Scientist: The target is the GVQW3-like protein from Diabrotica virgifera virgifera.

Target sequence: MEKIKYRAVIEFLFFGGLKVKEIYERMLKVYKDSSPSISTVQRWVAEFKRGRTSLADDPRQDRPKTVTAPEIVAKIQDMVLQHRRVTERDLVEALGISLGSITNILTEVLGFRKLCSQWVRIL

Starting binder: QSDEDVLITIYRSEDGKRVYVTQPVIRSLEELLEYLAEQYEAGLMTAEEALEAIEEYEELVAQ

Modelled complex:
Amino acid sequence: MEKIKYRAVIEFLFFGGLKVKEIYERMLKVYKDSSPSISTVQRWVAEFKRGRTSLADDPRQDRPKTVTAPEIVAKIQDMVLQHRRVTERDLVEALGISLGSITNILTEVLGFRKLCSQWVRIL
Amino acid sequence: QSDEDVLITIYRSEDGKRVYVTQPVIRSLEELLEYLAEQYEAGLMTAEEALEAIEEYEELVAQ
Repeated sequence: MEKIKYRAVIEFLFFGGLKVKEIYERMLKVYKDSSPSISTVQRWVAEFKRGRTSLADDPRQDRPKTVTAPEIVAKIQDMVLQHRRVTERDLVEALGISLGSITNILTEVLGFRKLCSQWVRIL
Repeated sequence: QSDEDVLITIYRSEDGKRVYVTQPVIRSLEELLEYLAEQYEAGLMTAEEALEAIEEYEELVAQ
């Protein structure tokens, strides 16, 4: 049985700007009877408020490690310019970097704009 | 052939090139949250990016 990572969900919702009540209500809609109580959400948020000033526990201080080396950026650019369409799998396989790094390079470095996300059945 | 659903995000350059980012099938908001939590904990996704993904998913299913 897989465990749901409630703590991580509460954390990114909090740092994404939601307040305790908003976090609780959103999680309740998704998890229903399995959702953490509002007091649990409040306890986690209080911990995150204290932790946001803890630099010793996070080696990623104000400068997270990235894989934005110019050589990797140039390779991504070459692949996307030479082909009408390129998949994430093609880029990950060719470069050995994460999906998040690829999307960051596409948008923040190469200036690609996100159009949409959609569920598509693959035949 | 595989008959699977995937999440596809489409990016476009100014000159019309498209990049398709495909991910494993995510069939519910619960599954999306688990994926986002994993990416966030790994430092591969920011809180802002995770929230945007949730909003995009909710827009898609609200149709």

Colleague: All structures and binding changes here come from computer predictions, with nothing measured in a lab.

Scientist: The first trial mutates the binder with E4V/A53L. What happens?

Colleague: E4, in the first strand, pairs its backbone with target I122, while A53, in the second helix, has no steady contact. The predicted effect is positive, so this becomes the baseline. V4 keeps the pairing, and L53 reaches target S117 and W119. Leucine's extra reach may help, though neither mutation is tested alone.

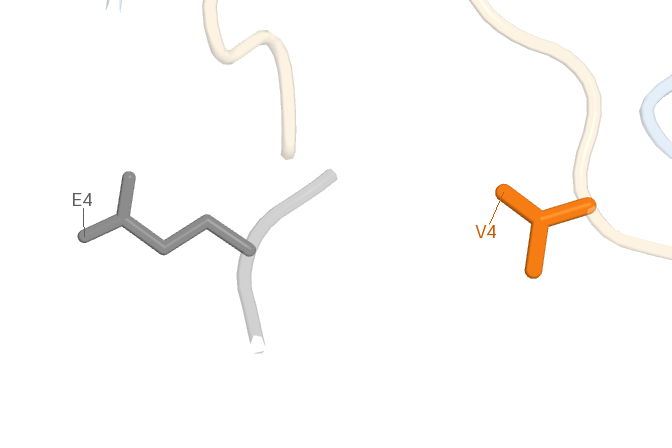
E4V with the old binder overlaid on the new pose, old side chain gray and new orange; target residues are blue in close-ups, but none is near enough here. Throughout, dashed lines are the polar contacts of just the one model drawn; the text goes by what most predictions agree on, which may be fewer bonds.

Scientist: What about S13A/L60M/Q63R?

Colleague: Loop residue S13 rests on target F112, L60 on target W119, and Q63 grazes target R121. The predicted effect is negative. A13 and M60 keep their partners, but R63 has none, and some packing elsewhere disappears. No single cause stands out.

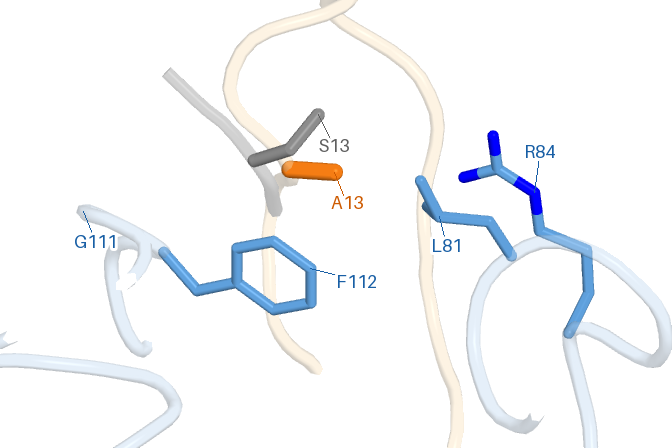
S13A with target L81, R84, G111 and F112.

Scientist: And V21T/A47V/L51K?

Colleague: V21, in the second strand, skims target R85 and V86. In the second helix, A47 meets target F12 and F15, and L51 meets target G16 and L18. Here the predicted effect is strongly negative. T21 and V47 change little, but K51 loses target L18. A charge probably suits this greasy patch poorly.

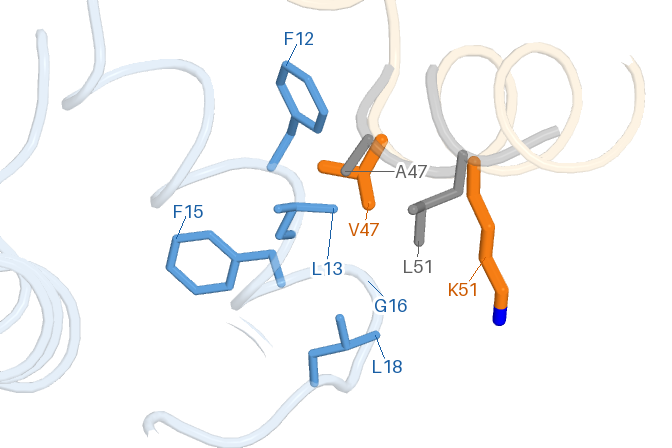
A47V/L51K with target F12, F15, G16 and L18.

Scientist: How does V25I/E38P/Y40K fare?

Colleague: Loop residue V25 touches target R89. In the first helix, E38 touches target K5, while Y40 hydrogen-bonds to target E11 and lies against target F12. The predicted effect is strongly negative, with no reliable placement of the binder. Proline may disrupt the helix, and lysine cannot reproduce tyrosine's ring packing.

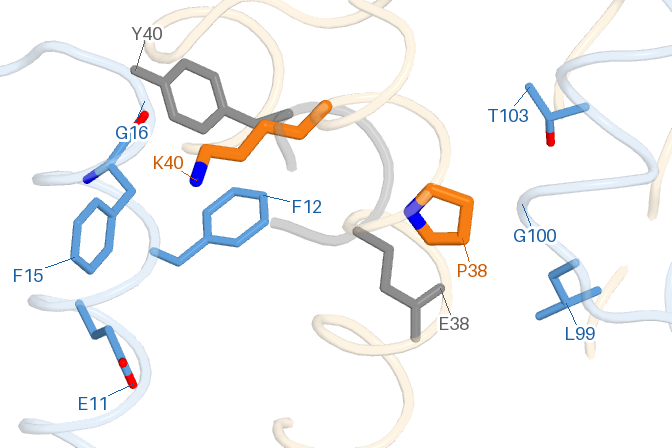
Y40K/E38P with target residues including E11, F12 and L99.

Scientist: What does L33I/Q39R do to that helix?

Colleague: L33 nestles among target V9, V30 and Y31, and Q39 brushes target T103, K114 and S117. The predicted effect is large and negative. I33 loses target Y31. R39 gains a salt bridge to target E88 and a hydrogen bond to target T103, but approaches positively charged target K114. Poorer fit or repulsion could be responsible.

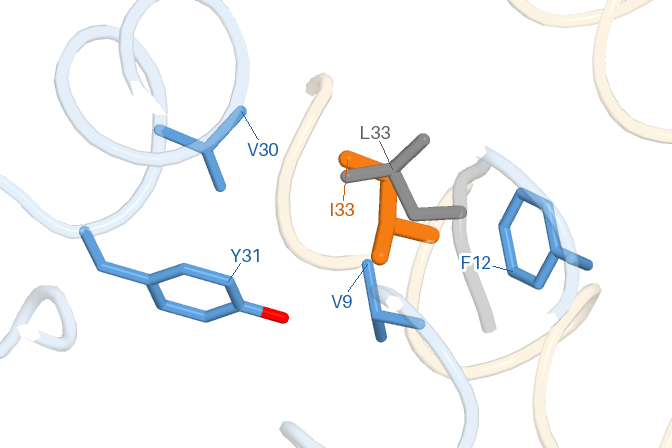
L33I with target V9, F12, V30 and Y31.

Scientist: Next is D3M/R18F, both in loops.

Colleague: D3 barely reaches target R121 through L123, and R18 lies on target L81 and F112. The predicted effect is neutral, so the baseline stays. M3 settles on target R121 and L123, and F18 switches to target L115. Gains and losses may cancel.

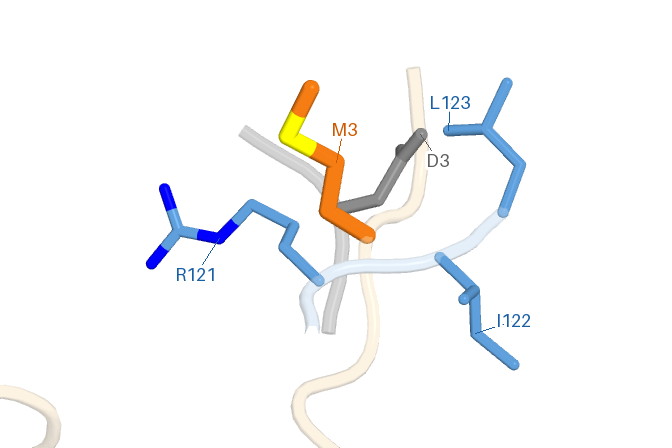
D3M with target R121, I122 and L123.

Scientist: What comes of I8M/E30L/A50K?

Colleague: I8 pairs with target Q118 and rests on target V120. E30 contacts target V30 and Y31, and A50 contacts target F12. The predicted effect is sharply negative, and the binder's position becomes uncertain. Lysine may be too large and charged for alanine's spot, while methionine favors strands less than isoleucine does.

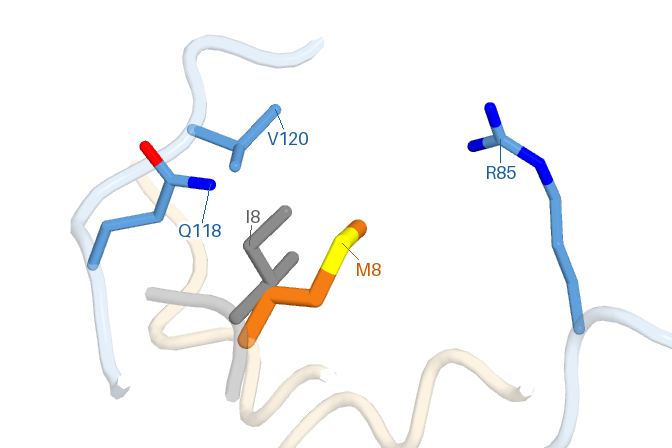
I8M with target R85, Q118 and V120.

Scientist: And T9Y/L36Y/Y40H?

Colleague: T9 touches target K114 and hydrogen-bonds to target S117. L36 and Y40 both cover target F12, with Y40 also bonding to target E11. The predicted effect is strongly negative, leaving no trustworthy pose. The new tyrosines may crowd the interface, and histidine may not match Y40's reach.

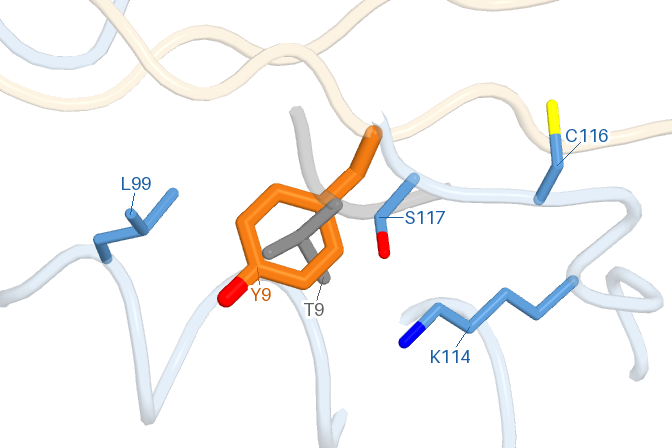
T9Y with target L99, K114, C116 and S117.

Scientist: How about E38Q/E41A/L53K?

Colleague: E38 touches target K5, E41 forms a salt bridge with it and contacts target A8, and L53 meets target S117 and W119. The predicted effect is negative. Q38 and A41 have no lasting contacts, and K53 only bonds to the backbone of target S117. Reduced packing is a plausible cause.

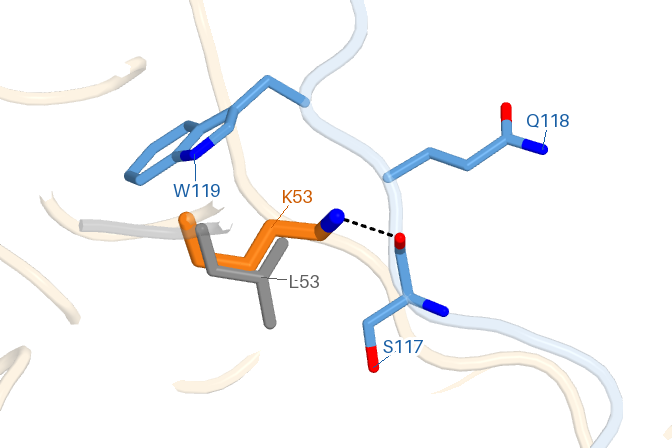
L53K with target S117, Q118 and W119.

Scientist: What happens with D3V/L7Y/E30M?

Colleague: D3 grazes the target's tail, L7 lies along target S117 through W119, and E30 meets target V30 and Y31. This trial's predicted effect is negative. V3 touches target R121 and M30 keeps its partners. Y7 hydrogen-bonds to target S117, but binder residues 7 and 8 both lose packing on target Q118. Perhaps the ring fits awkwardly.

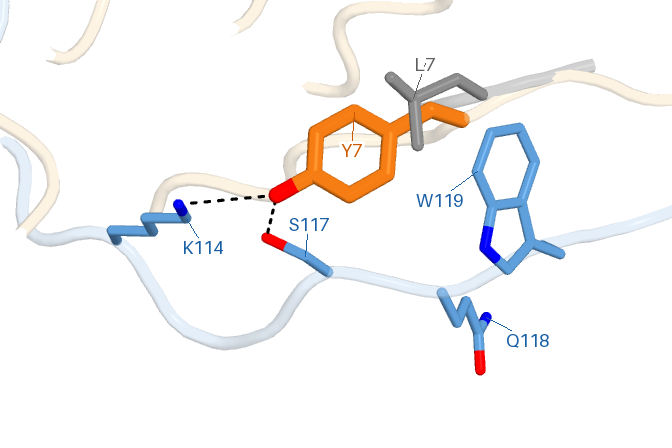
L7Y with target K114, S117, Q118 and W119.

Scientist: And I10F/P24H/Q39M?

Colleague: I10 pairs with target L115 and C116, P24 skims target E88 and L99, and Q39 lightly touches target T103, K114 and S117. The predicted effect is neutral, and nothing carries forward. F10 keeps the pairing and adds target Q118, H24 bonds to target E88, and M39 rests on target T103. Losses elsewhere may offset these additions.

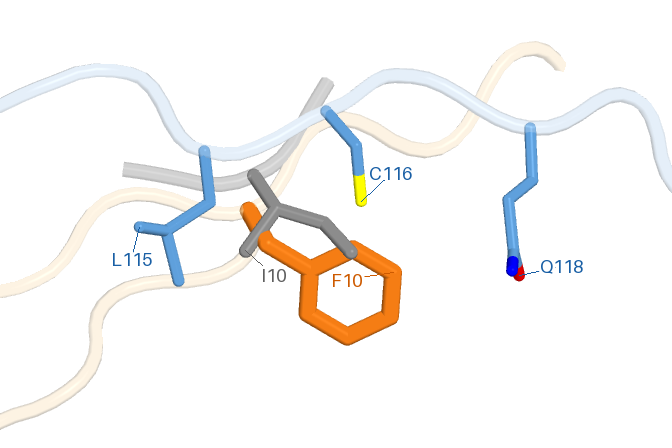
I10F with target L115, C116 and Q118.

Scientist: What does R18P/L29M do?

Colleague: R18 sits against target L81 and F112, and L29, in the first helix, against target V30. The predicted effect is negative. M29 keeps its contact and P18 pairs with target R113, but the pose shifts: the first strand gives up pairing with target V120 and I122 for target V86 and E88. Proline's rigidity may drive this rearrangement.

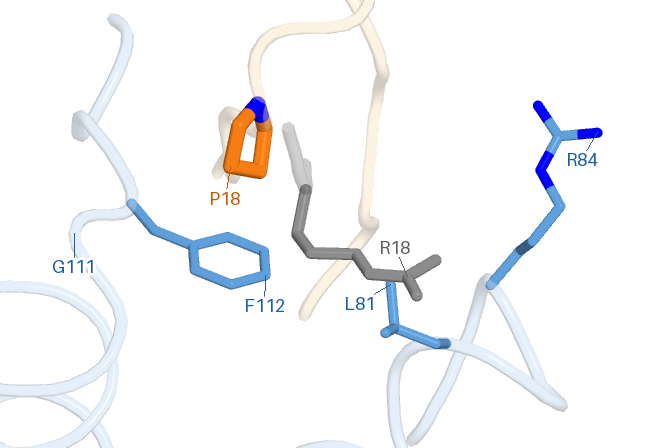
R18P with target L81, R84, G111 and F112.

Scientist: Then comes D3S/D5N/I8P.

Colleague: D3 has only glancing contacts, D5 forms a salt bridge with target R121, and I8 pairs with target Q118. A negative effect is predicted. S3 remains peripheral, N5 loses contact, and P8 lands on target E88 as the pose moves. Proline lacks an amide hydrogen, which probably helps unzip the strand from target Q118, V120 and I122.

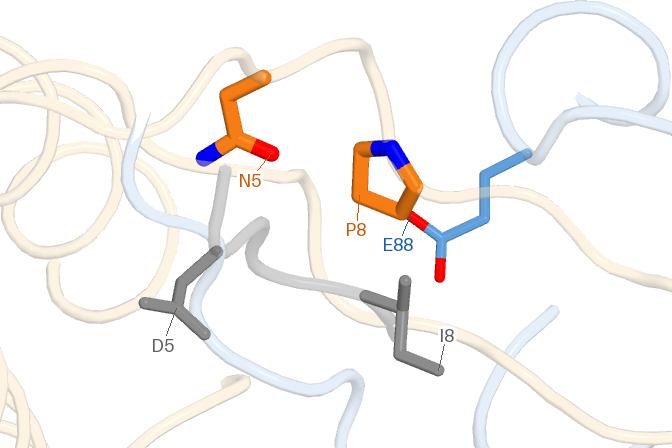
I8P/D5N with target E88, the old binder overlaid on the new pose.

Scientist: How does D5Y/V6L/A47G turn out?

Colleague: D5 has that salt bridge, V6 pairs with target V120 and touches target I122, and A47 meets target F12 and F15. The predicted effect is positive, making this the baseline. Y5 spreads over target W119, V120 and R121, L6 keeps valine's contacts, and G47 mostly withdraws. Aromatic packing may more than replace the salt bridge, though the three mutations share the credit.

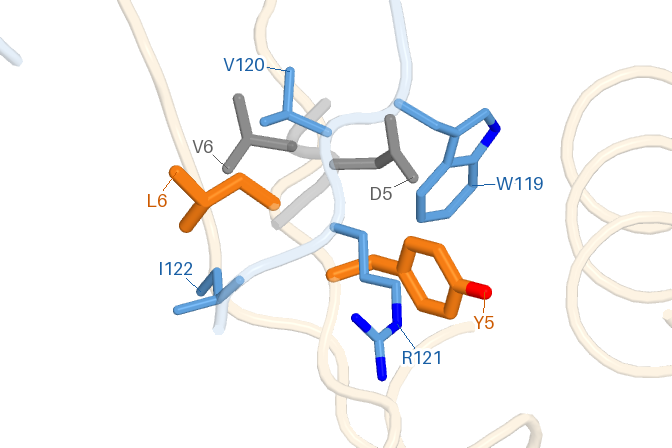
V6L/D5Y with target W119, V120, R121 and I122.

Scientist: What about V4L/K17Q/L51H?

Colleague: V4 pairs with and rests on target I122, loop residue K17 grazes target R84, and L51 contacts target L18. The predicted effect is strongly negative. The mutated residues keep similar contacts, which explains little. As with lysine earlier, a more polar residue at binder position 51 may be unwelcome.

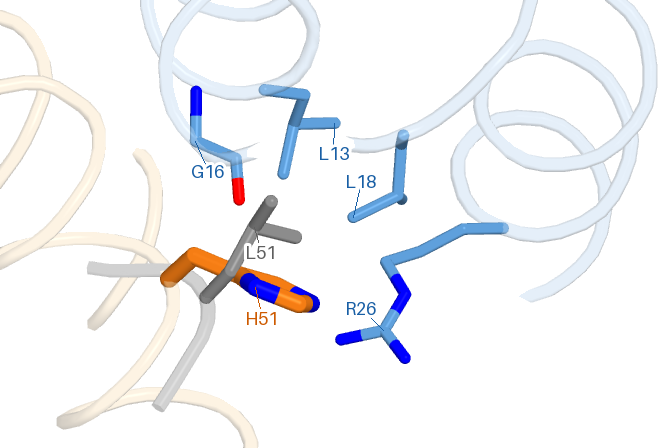
L51H with target L13, G16, L18 and R26.

Scientist: And P24L/L36K/Y57F?

Colleague: P24 brushes target E88, L36 covers target F12, and Y57 lies on target W119. The predicted effect is large and negative. All three keep those partners, but binder V19 loses its pairing with target R84. Burying K36's charge against a phenylalanine is a likely cost.

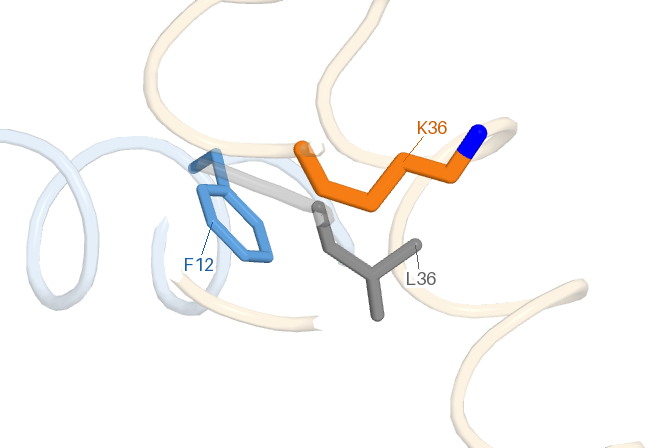
L36K with target F12.

Scientist: What follows from I10N/V19L/E41L?

Colleague: I10 pairs with target L115 and C116, V19 with target R84 and V86, and E41 now touches only target A8. The predicted effect is positive, and all three enter the baseline. N10 holds only target L115, L19 keeps its pairing and adds packing on target R85, and L41 stays on target A8. The leucines may supply better nonpolar packing, but neither is isolated.

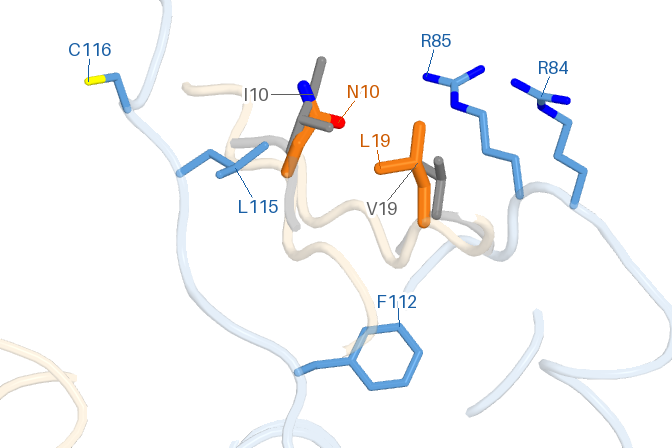
V19L/I10N with target R84, R85, F112, L115 and C116.

Scientist: How about L19I/I54A?

Colleague: L19 has those contacts with target R84 through V86, and I54, in the second helix, presses on target F12. The predicted effect is strongly negative. I19 loses its backbone pairing and meets target V80 and F112 instead, while A54 no longer reaches target F12. Either loss could matter.

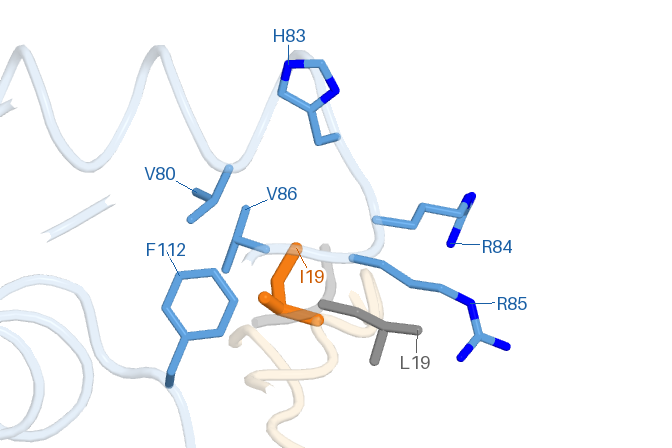
L19I with target V80, R84, R85, V86 and F112.

Scientist: And L32Q/L33F/E49I?

Colleague: L32 rests on target W119, L33 sits among target V9, V30 and Y31, and E49 grazes target K114. A strongly negative effect is predicted. Q32 stays on target W119, F33 adds target M27, and I49 has no steady partner. Glutamine may be too polar there, and phenylalanine, like isoleucine, may fit less well than leucine.

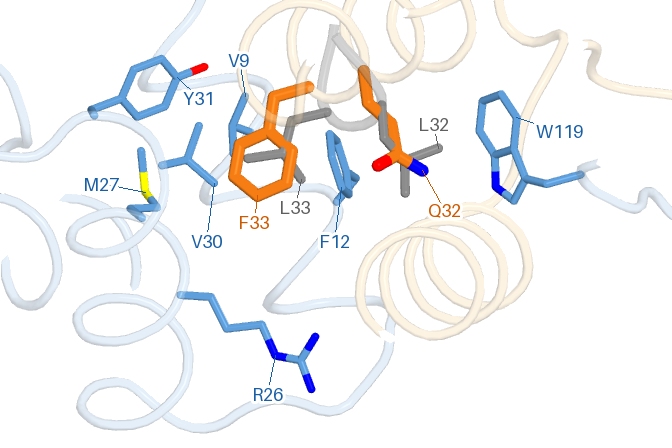
L33F/L32Q with target V9, M27, V30, Y31 and W119.

Scientist: Which design is best overall?

Colleague: The one carrying E4V/D5Y/V6L/I10N/V19L/E41L/A47G/A53L. Its predicted effect relative to the start is strongly positive, and its interface is modelled with confidence.

Final binder: QSDVYLLITNYRSEDGKRLYVTQPVIRSLEELLEYLAEQYLAGLMTGEEALELIEEYEELVAQ

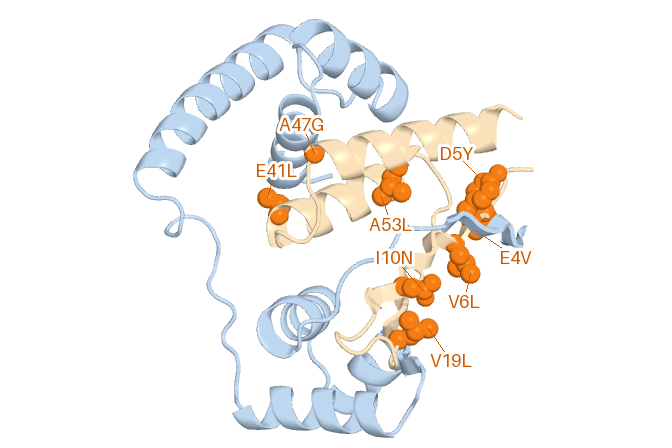
The final complex, with the target pale blue, the binder pale orange and the changed side chains as orange spheres.

Scientist: So what does this target want from a binder?

Colleague: The predictions favor two paired strands, binder residues 4 to 12 along target R113 through I122, and 19 to 21 along target R84 through E88. They favor hydrophobic or aromatic side chains around target W119, at binder positions 5, 7, 32, 53, 57 and 60. Target F12 is best covered by binder L36, Y40, a small residue at 50 and I54. Leucine suits binder position 33, facing target V9, V30 and Y31, and position 51, facing target L18. Binder position 10 accepts varied side chains while keeping backbone pairing.

Since the mutations come in groups, individual preferences remain inferences. The predictions disfavor proline in the first strand, the first helix or at binder position 18, charged or polar replacements in the hydrophobic patches, and added bulk at binder positions 9, 33 and 36.